# Fitting an antibody to an XRE family regulator

The surface this antibody Fv covers is a patch of helices and connecting loops on an XRE family transcriptional regulator from Betaproteobacteria. It offers an exposed proline and tyrosine amid polar and charged side chains.

Target: MKPHEKLPQPSPDEVRAARKAVGLPQTEASQVVSDAGAKGYRTWQRYEAPLGSADHRPIPNGVWELFLLRTDQHPTHLMVNRKAVPTAKSTASLRTVGR

Starting antibody: VH: EVQLVQSGPELKKPGASVKVSCKASGYTFTSFEMNWVRQAPGQGLEWMGWIKTKTGEPTYADDFKGRFVFSLDTSVSTAYLQISSLKAEDTAVYYCERGRGFRNWGQGTLVTVSS VL: DIQVTQSPSSLSASVGDRVTITCITSTDVEKILNWYQQKPGKVPKLLISGSDDLMPGVPSRFSGSGSGTDFTLTISSLQPEDVATYYCLQLNDDPVTFGQGTKVEIK

Predicted complex (target, then binder):
Amino acid sequence: MKPHEKLPQPSPDEVRAARKAVGLPQTEASQVVSDAGAKGYRTWQRYEAPLGSADHRPIPNGVWELFLLRTDQHPTHLMVNRKAVPTAKSTASLRTVGR
Amino acid sequence: EVQLVQSGPELKKPGASVKVSCKASGYTFTSFEMNWVRQAPGQGLEWMGWIKTKTGEPTYADDFKGRFVFSLDTSVSTAYLQISSLKAEDTAVYYCERGRGFRNWGQGTLVTVSS
Amino acid sequence: DIQVTQSPSSLSASVGDRVTITCITSTDVEKILNWYQQKPGKVPKLLISGSDDLMPGVPSRFSGSGSGTDFTLTISSLQPEDVATYYCLQLNDDPVTFGQGTKVEIK
């Protein structure tokens, strides 16, 4: 099972809300998904610009999904470190938490 | 919780060297560059440059090319500022700061250069 | 380098007064300008990011506006705990540049 199903396109307000939910300024939000420095900051500001403004740029779906995954806000999936994935011997403790 | 903990204050004579450390915790060290900012007593904030934590490549503001050297030890998530041939005008608080948000600051390290 | 001119350099006002601080940049920085508060002996604290985006936990009496070259920080009703030096920072181009600071005091 992969998180490859397309999420709905968010509104600028939904993008802003997702950023504010994790307490990030726009520059740090851009760094979650980009190494582009000031260009990434400008691009993120455009994702949050009101619909219909000349400044608006829709957030690409892959960027949006990655942001949600990396900030633990994805509606259906989470990211785990490959080393943190339990082996067969360790899954008993995880099942106990899930009950 | 992101924390940047800097080394303690330094009192130096002109001509000496100093090395300020900035130990990072609460995040993946190589995911954000590290900036250095200077504040002389009673003066404003001055960006000194940054170092890319993935590569160790520094970038210096023009006024800080020469005696100022940024370095890293990624094994202990620590950035360093070294100042050689100290002058009285190097007396300042030196801050490390994570990333392009300019939101996560170390507590500052006072370096005093006095004859 | 982008020059950032902050004014006034200092001001003194009464509790409850409206305080306005301005930054003018030598070139267009879009909305890529932040505002900071620094209390004596403390680290700078980010108040407003991207010209007008108030950071979580910052009192609503603080607001920012502007785009391009002219930017404003406003304190709608000055409080005793707002005594500090305020800085703007442009982040559009390297080197990133701070304004000179505005020292705010209570009469």
């Amino acid at each position: 099972m992969k998180p490859h199903e397309k999420l709905p396109q968010p509104s600028p307000d939904e993008v802003r809300a997702a950023r504010k939910a994790v307490g990030l300024p726009q520059t740090e939000a851009s760094q979650v998904v980009s190494d582009a420095g000031a260009k990434g900051y400008r691009t993120w500001q455009r994702y949050e610009a009101p619909l219909g403004s000349a400044d608006h740029r829709p957030i690409p779906n892959g960027v949006w999904e990655l942001f949600l995954l990396r900030t633990d806000q994805h509606p259906t999936h989470l990211m785990v470190n490959r080393k943190a994935v339990p082996t067969a011997k360790s899954t008993a403790s995880l099942r106990t938490v899930g009950r | 919780e992101v924390q940047l903990v800097q080394s303690g204050p330094e009192l130096k004579k002109p001509g000496a060297s100093v090395k300020v450390s900035c130990k990072a915790s609460g995040y993946t060290f190589t995911s954000f560059e590290m900036n250095w900012v200077r504040q002389a007593p009673g003066q404003g904030l001055e960006w000194m440059g940054w170092i890319k934590t993935k590569t160790g490549e520094p970038t210096y503001a023009d006024d800080f090319k020469g005696r100022f050297v940024f370095s890293l030890d990624t094994s202990v998530s620590t950035a360093y500022l070294q100042i050689s041939s100290l002058k009285a005008e190097d007396t300042a608080v030196y801050y490390c700061e994570r990333g392009r948000g300019f939101r996560n600051w170390g507590q500052g390290t006072l370096v005093t250069v006095s004859s | 380098d982008i020059q950032v001119t902050q004014s006034p350099s200092s001001l003194s006002a009464s509790v409850g007064d409206r305080v306005t601080i301005t930054c003018i940049t030598s070139t267009d920085v879009e909305k890529i300008l932040n505002w900071y508060q620094q209390k004596p002996g403390k680290v700078p604290k980010l108040l407003i990011s991207g010209s007008d985006d108030l950071m979580p936990g910052v009192p609503s009496r603080f607001s920012g506006s502007g785009s391009g070259t002219d930017f404003t920080l406003t304190i709608s009703s000055l409080q005793p705990e707002d005594v500090a030096t305020y800085y703007c920072l442009q982040l559009n181009d390297d080197p990133v540049t701070f304004g000179q600071g505005t020292k705010v005091e209570i009469k």

HC and LC mark the antibody's heavy and light chains, each numbered sequentially; residues without a chain label belong to the target. All structures and outcomes are model predictions, and experiments might show otherwise. Each design is made from, and compared with, the best so far, called the working design.

## The loops around P25 and Y41

What does HC G99S + LC I32A do?

Prediction: It gives a poorer predicted binder. HC G99 grazes Q31, while LC I32 rests against Y41 and R42. The mutant cannot be placed reliably, so its contacts offer no explanation.

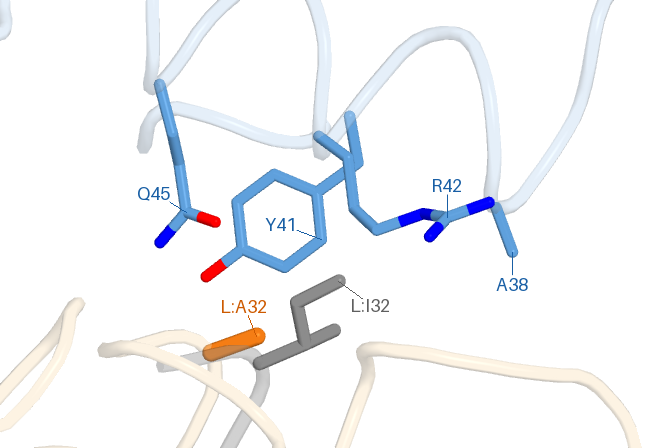
LC I32A near A38, Y41, R42 and Q45, with the old side chain gray, the new one orange and target residues blue. The close-ups each come from a single predicted structure, whose polar contacts are dashed; the discussion ignores those that don't recur across predictions.

How does HC G101Y + LC G50V + LC M55L fare?

Prediction: This is a poorer predicted binder. Beforehand, the HC G101 backbone hydrogen-bonds to T27, LC G50 brushes Q26 and Q45, and LC M55 lies against P25. No dependable pose emerges afterward, perhaps because the glycine sites have little spare room.

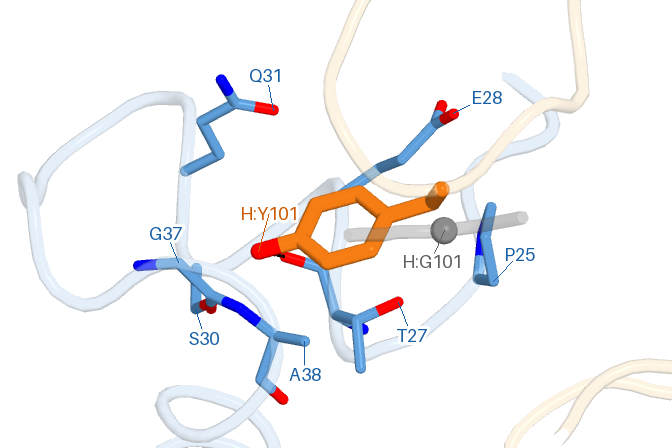
HC G101Y near P25, T27, E28 and Q31.

What about HC R103G + LC S49D + LC D53S?

Prediction: A poorer predicted binder results, with an uncertain placement. The mutations remove the charges pairing HC R103 with E28 and LC D53 with R16, R19 and K20, and put an acid beside P25. Any of these could contribute.

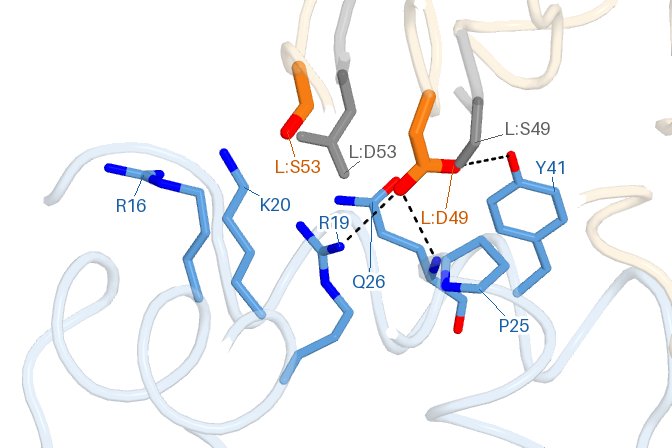
LC S49D + LC D53S near R16, R19, K20 and P25.

## The heavy chain facing Q31 and E28

What follows from HC S31L in CDR-H1?

Prediction: The antibody becomes a better predicted binder, and this is now the working design. Serine has no stable contact, whereas leucine lightly meets Q31, R70, T96 and V97. The target's C-terminal tail also engages HC V2, HC Y27 and the HC T28 backbone, suggesting that leucine helps seat it. Meanwhile, LC K31 loses its bond to Q45 and LC I32 its packing with R42.

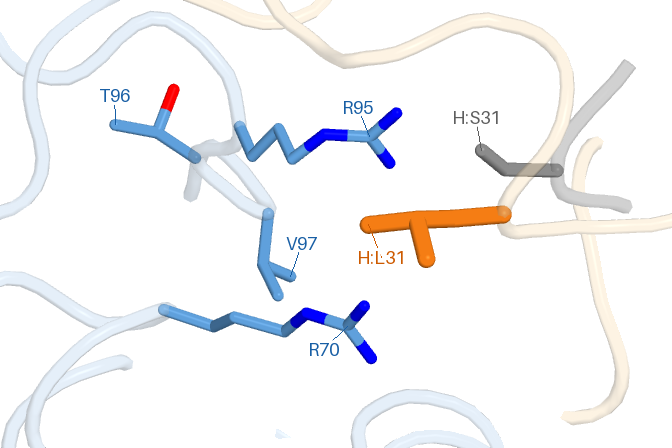
HC S31L near R70, R95, T96 and V97.

How does HC E33H + HC R103Q compare?

Prediction: It is a far poorer predicted binder. In the working design, HC E33 hydrogen-bonds to Q31, and HC R103 engages G23, P25 and E28. The mutant has no trustworthy pose, and the two effects cannot be separated.

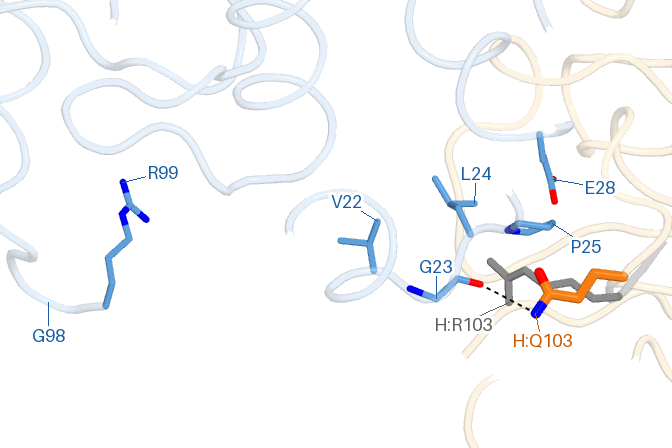
HC R103Q near G23, P25 and E28.

## CDR-L3, CDR-H3 and their neighbours

What happens with LC L91Y?

Prediction: The result is a poorer predicted binder. Leucine only skims Y41. The larger, more rigid tyrosine may not fit, though there is no reliable structure to confirm it.

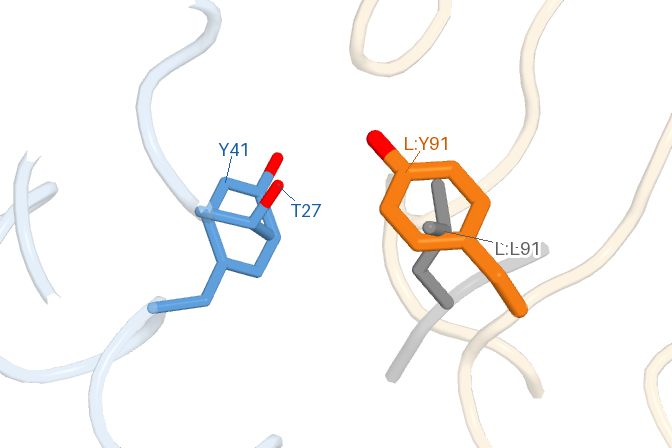
LC L91Y near T27 and Y41.

Where does HC R103K + LC K31Y lead?

Prediction: Predicted binding is about the same, and the working design stays. Lysine keeps the G23 backbone bond and P25 packing but lacks the E28 salt bridge, which may therefore be dispensable. LC Y31 gives up a faint contact with Q45.

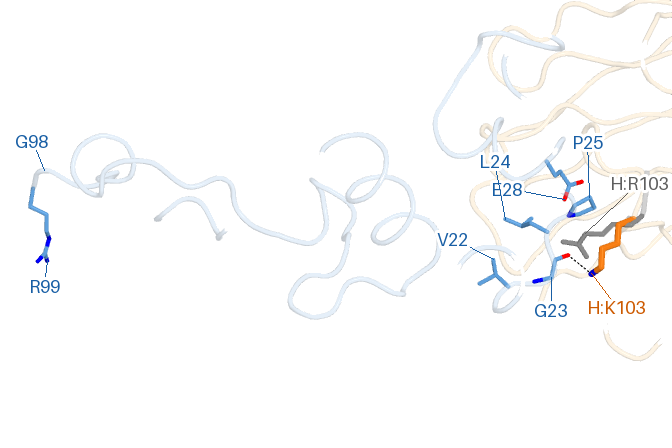
HC R103K near G23, P25 and E28.

What comes of HC F102S + LC N92F?

Prediction: This pair makes a better predicted binder and is carried forward. HC S102 settles against E28, where phenylalanine had no lasting contact. LC F92 turns a glancing contact with R42 into packing and a backbone hydrogen bond, plausibly because aromatic rings suit arginine's flat end group. CDR-H1 also gains packing with V32, while HC R100 lets go of Q31. Neither mutation can be credited alone.

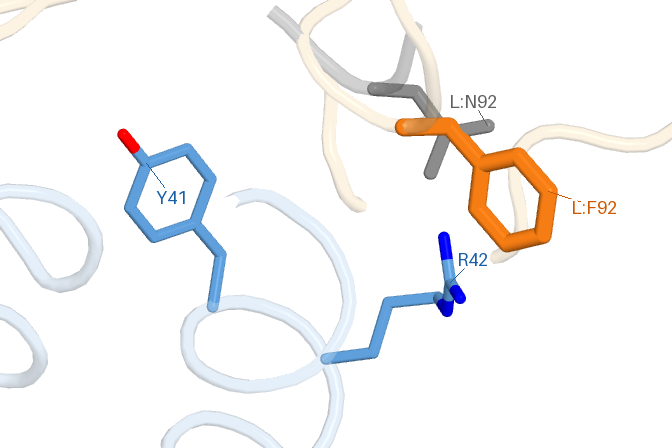
LC N92F near Y41 and R42.

How about the framework mutation LC S49A?

Prediction: It yields a poorer predicted binder. Both side chains sit against P25, and the contact lost is elsewhere, between HC T28 and T96. The local contacts do not explain the result.

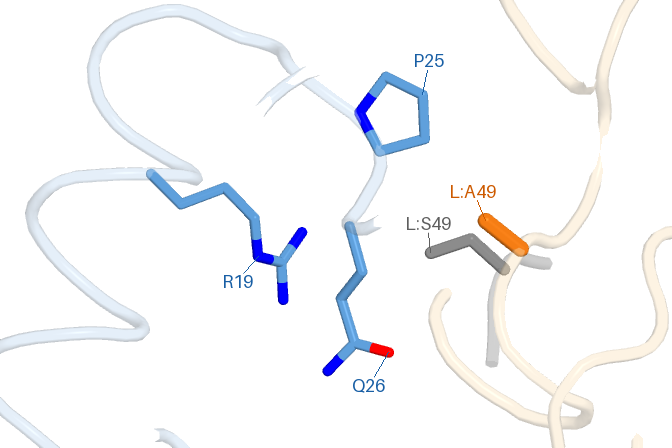
LC S49A near R19, P25 and Q26.

What does HC R100W do in CDR-H3?

Prediction: The design is a far poorer predicted binder. Arginine bonds to T27 through its backbone and both hydrogen-bonds to and lies against Y41. Tryptophan leaves the pose unresolved; a rigid ring may be a poor substitute for a flexible, charged chain.

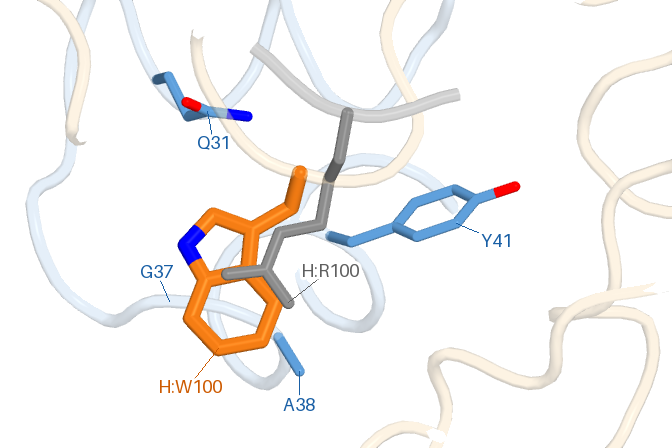
HC R100W near Q31, G37, A38 and Y41.

## The flanks at CDR-L2 and CDR-H1

What is the effect of LC D53Y?

Prediction: A far poorer predicted binder emerges. Aspartate forms salt bridges with R16, R19 and K20, which neutral tyrosine cannot do. The mutant finds no convincing placement, so this basic patch probably needs a negative partner.

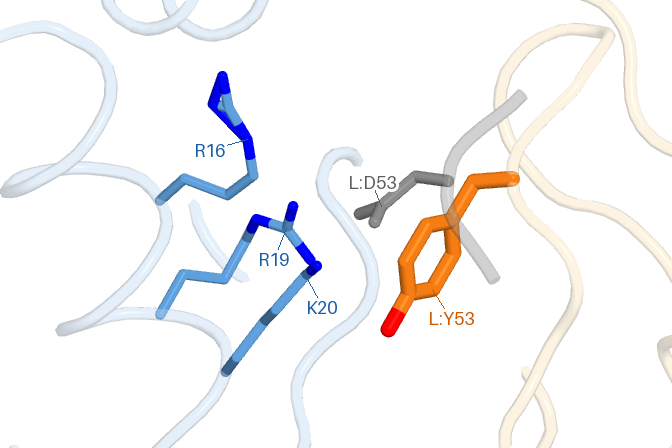
LC D53Y near R16, R19 and K20.

How does HC L31D turn out?

Prediction: It is a poorer predicted binder. Leucine now nestles among V32, R70, T96 and V97, whereas aspartate merely grazes Q31 and R70. HC V2 and HC T28 lose their hold on the tail. Despite the nearby arginine, this site seems to favor hydrophobic packing.

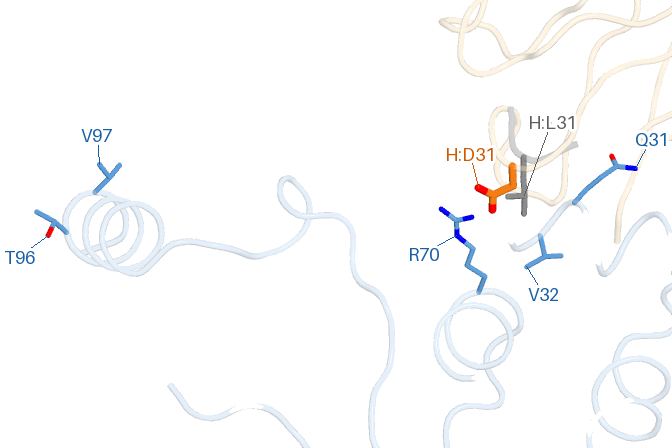
HC L31D near V32, R70, T96 and V97.

And HC E33R?

Prediction: This charge reversal gives a far poorer predicted binder. Glutamate hydrogen-bonds to Q31 and Y41, while arginine hardly meets Q31, and contacts with T96 and G98 disappear too. The position likely needs a hydrogen-bond acceptor such as a carboxylate.

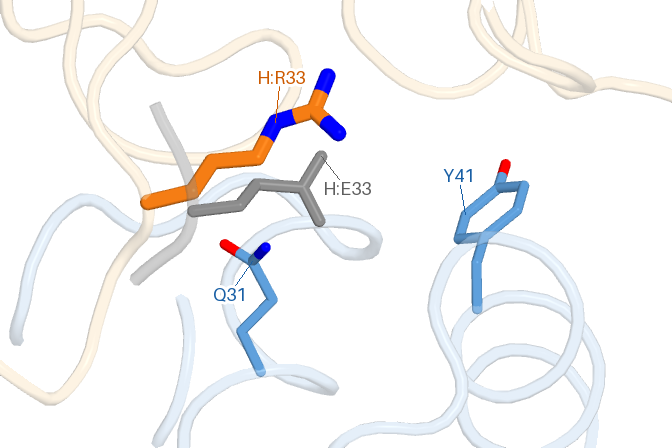
HC E33R near Q31 and Y41.

## The surface around A38, Y41 and R42

What does HC R100W + LC I32A + LC D93S produce?

Prediction: It produces a far poorer predicted binder. Before mutation, HC R100 contacts T27 and Y41, LC I32 lies against R42 and Q45, and LC D93 brushes A38. No reliable pose remains. HC R100W alone was similarly costly, so this says little about its companions.

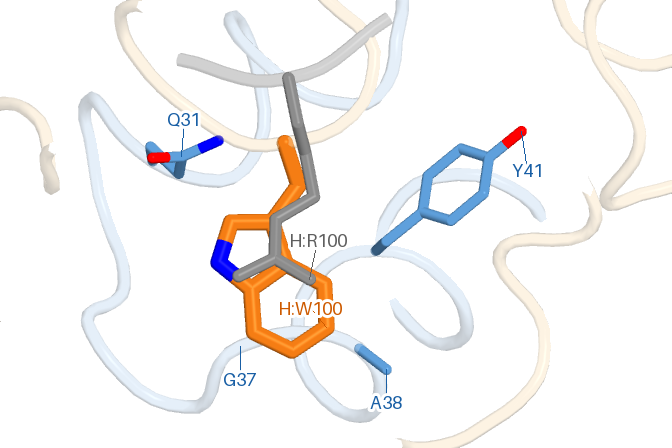
HC R100W near Q31, G37, A38 and Y41.

How does LC I32A + LC F92Y + LC P95V fare?

Prediction: It is a better predicted binder and becomes the working design. LC A32 meets Y41 instead of R42 and Q45, LC Y92 preserves the R42 contacts, and LC V95, like the proline, makes no steady contact. LC D93 gains a salt bridge to R42, and LC D94 a hydrogen bond to the A38 backbone. Removing proline may let CDR-L3 adjust, but no mutation is isolated. LC I32A also appeared in losing combinations, a reason to be wary of judging a mutation by its group.

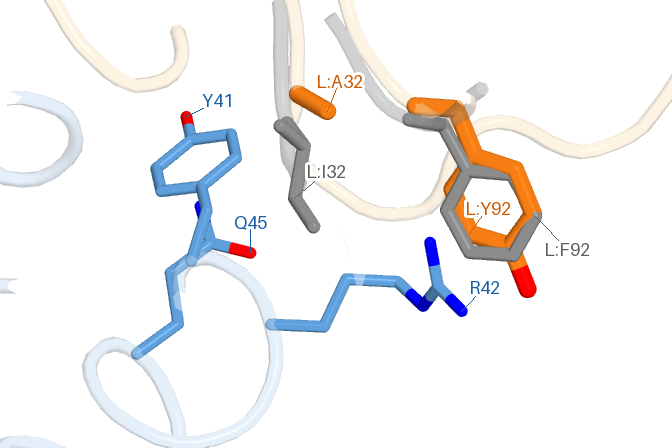
LC I32A + LC F92Y near Y41, R42 and Q45.

What happens with HC R100W + LC Y92F in this setting?

Prediction: The pair makes a poorer predicted binder. Tryptophan keeps the T27 backbone bond and adds packing with T27, G37, A38 and Y41, while LC F92 holds R42 as before. However, HC E33 loses its side-chain bond and packing with Q31, which may outweigh the gains.

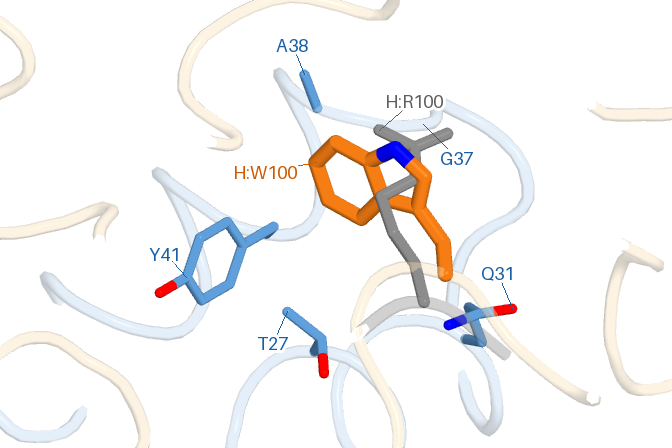
HC R100W near T27, G37, A38 and Y41.

What about HC R100W by itself here?

Prediction: It too is a poorer predicted binder, so the decline does not require LC Y92F. The ring covers the same residues, but its backbone bond to T27 is gone, although HC G101 gains one. HC E33 loses its hydrogen bonds to Q31, and HC F32 leaves V32.

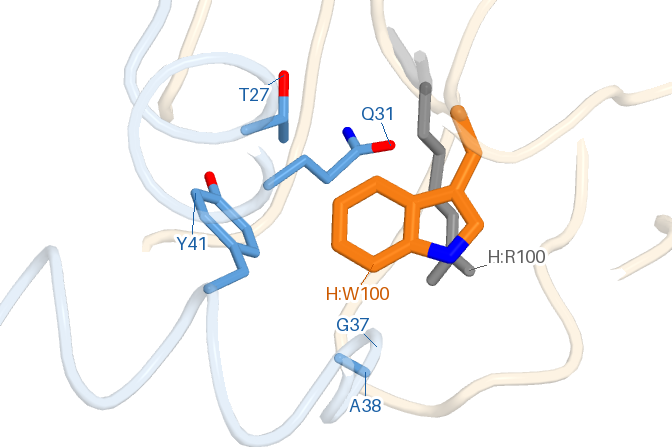
HC R100W near T27, Q31, A38 and Y41.

How does HC R100F compare?

Prediction: Phenylalanine also gives a poorer predicted binder. It retains the T27 backbone bond, adds one to Q31 and rests against A38. Yet HC E33 again loses its bonds to Q31, and now sits near the like-charged D35. Aromatic rings here seem to gain contacts at that glutamate's expense.

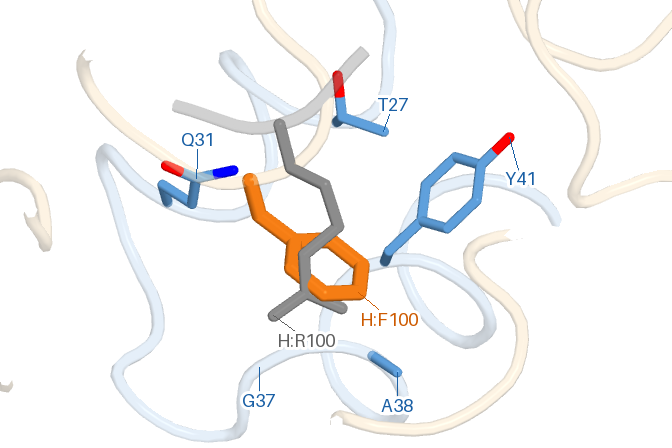
HC R100F near T27, Q31, A38 and Y41.

## The whole interface

The best design carries HC S31L + HC F102S + LC I32A + LC N92Y + LC P95V. It is a far better predicted binder than the starting antibody, with a confidently modelled interface.

Final antibody: VH: EVQLVQSGPELKKPGASVKVSCKASGYTFTLFEMNWVRQAPGQGLEWMGWIKTKTGEPTYADDFKGRFVFSLDTSVSTAYLQISSLKAEDTAVYYCERGRGSRNWGQGTLVTVSS VL: DIQVTQSPSSLSASVGDRVTITCITSTDVEKALNWYQQKPGKVPKLLISGSDDLMPGVPSRFSGSGSGTDFTLTISSLQPEDVATYYCLQLYDDVVTFGQGTKVEIK

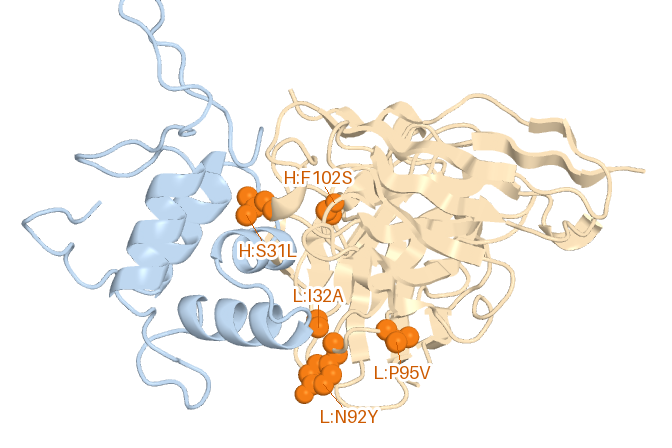
The final complex, with the target pale blue, the antibody pale orange and side chains that differ from the start as orange spheres.

On the heavy chain, the predictions favor a hydrophobic side chain such as HC L31 against V32, R70 and the tail, with HC E33 hydrogen-bonding to Q31. HC K54 and HC R98 supply positive partners for D35 and E28, though neither is varied. On the light chain, they favor acidic LC D53 facing R19 and K20, and LC S49 beside P25. Small residues at HC 102 and LC 32, an aromatic at LC 92 against R42, and valine at LC 95 are supported only in combination.

The predictions disfavor aromatics in place of HC R100, tyrosine at LC 53 or LC 91, aspartate at HC 31 and arginine at HC 33. Added packing appears to be a poor trade when it costs the hydrogen bonds between HC E33 and Q31.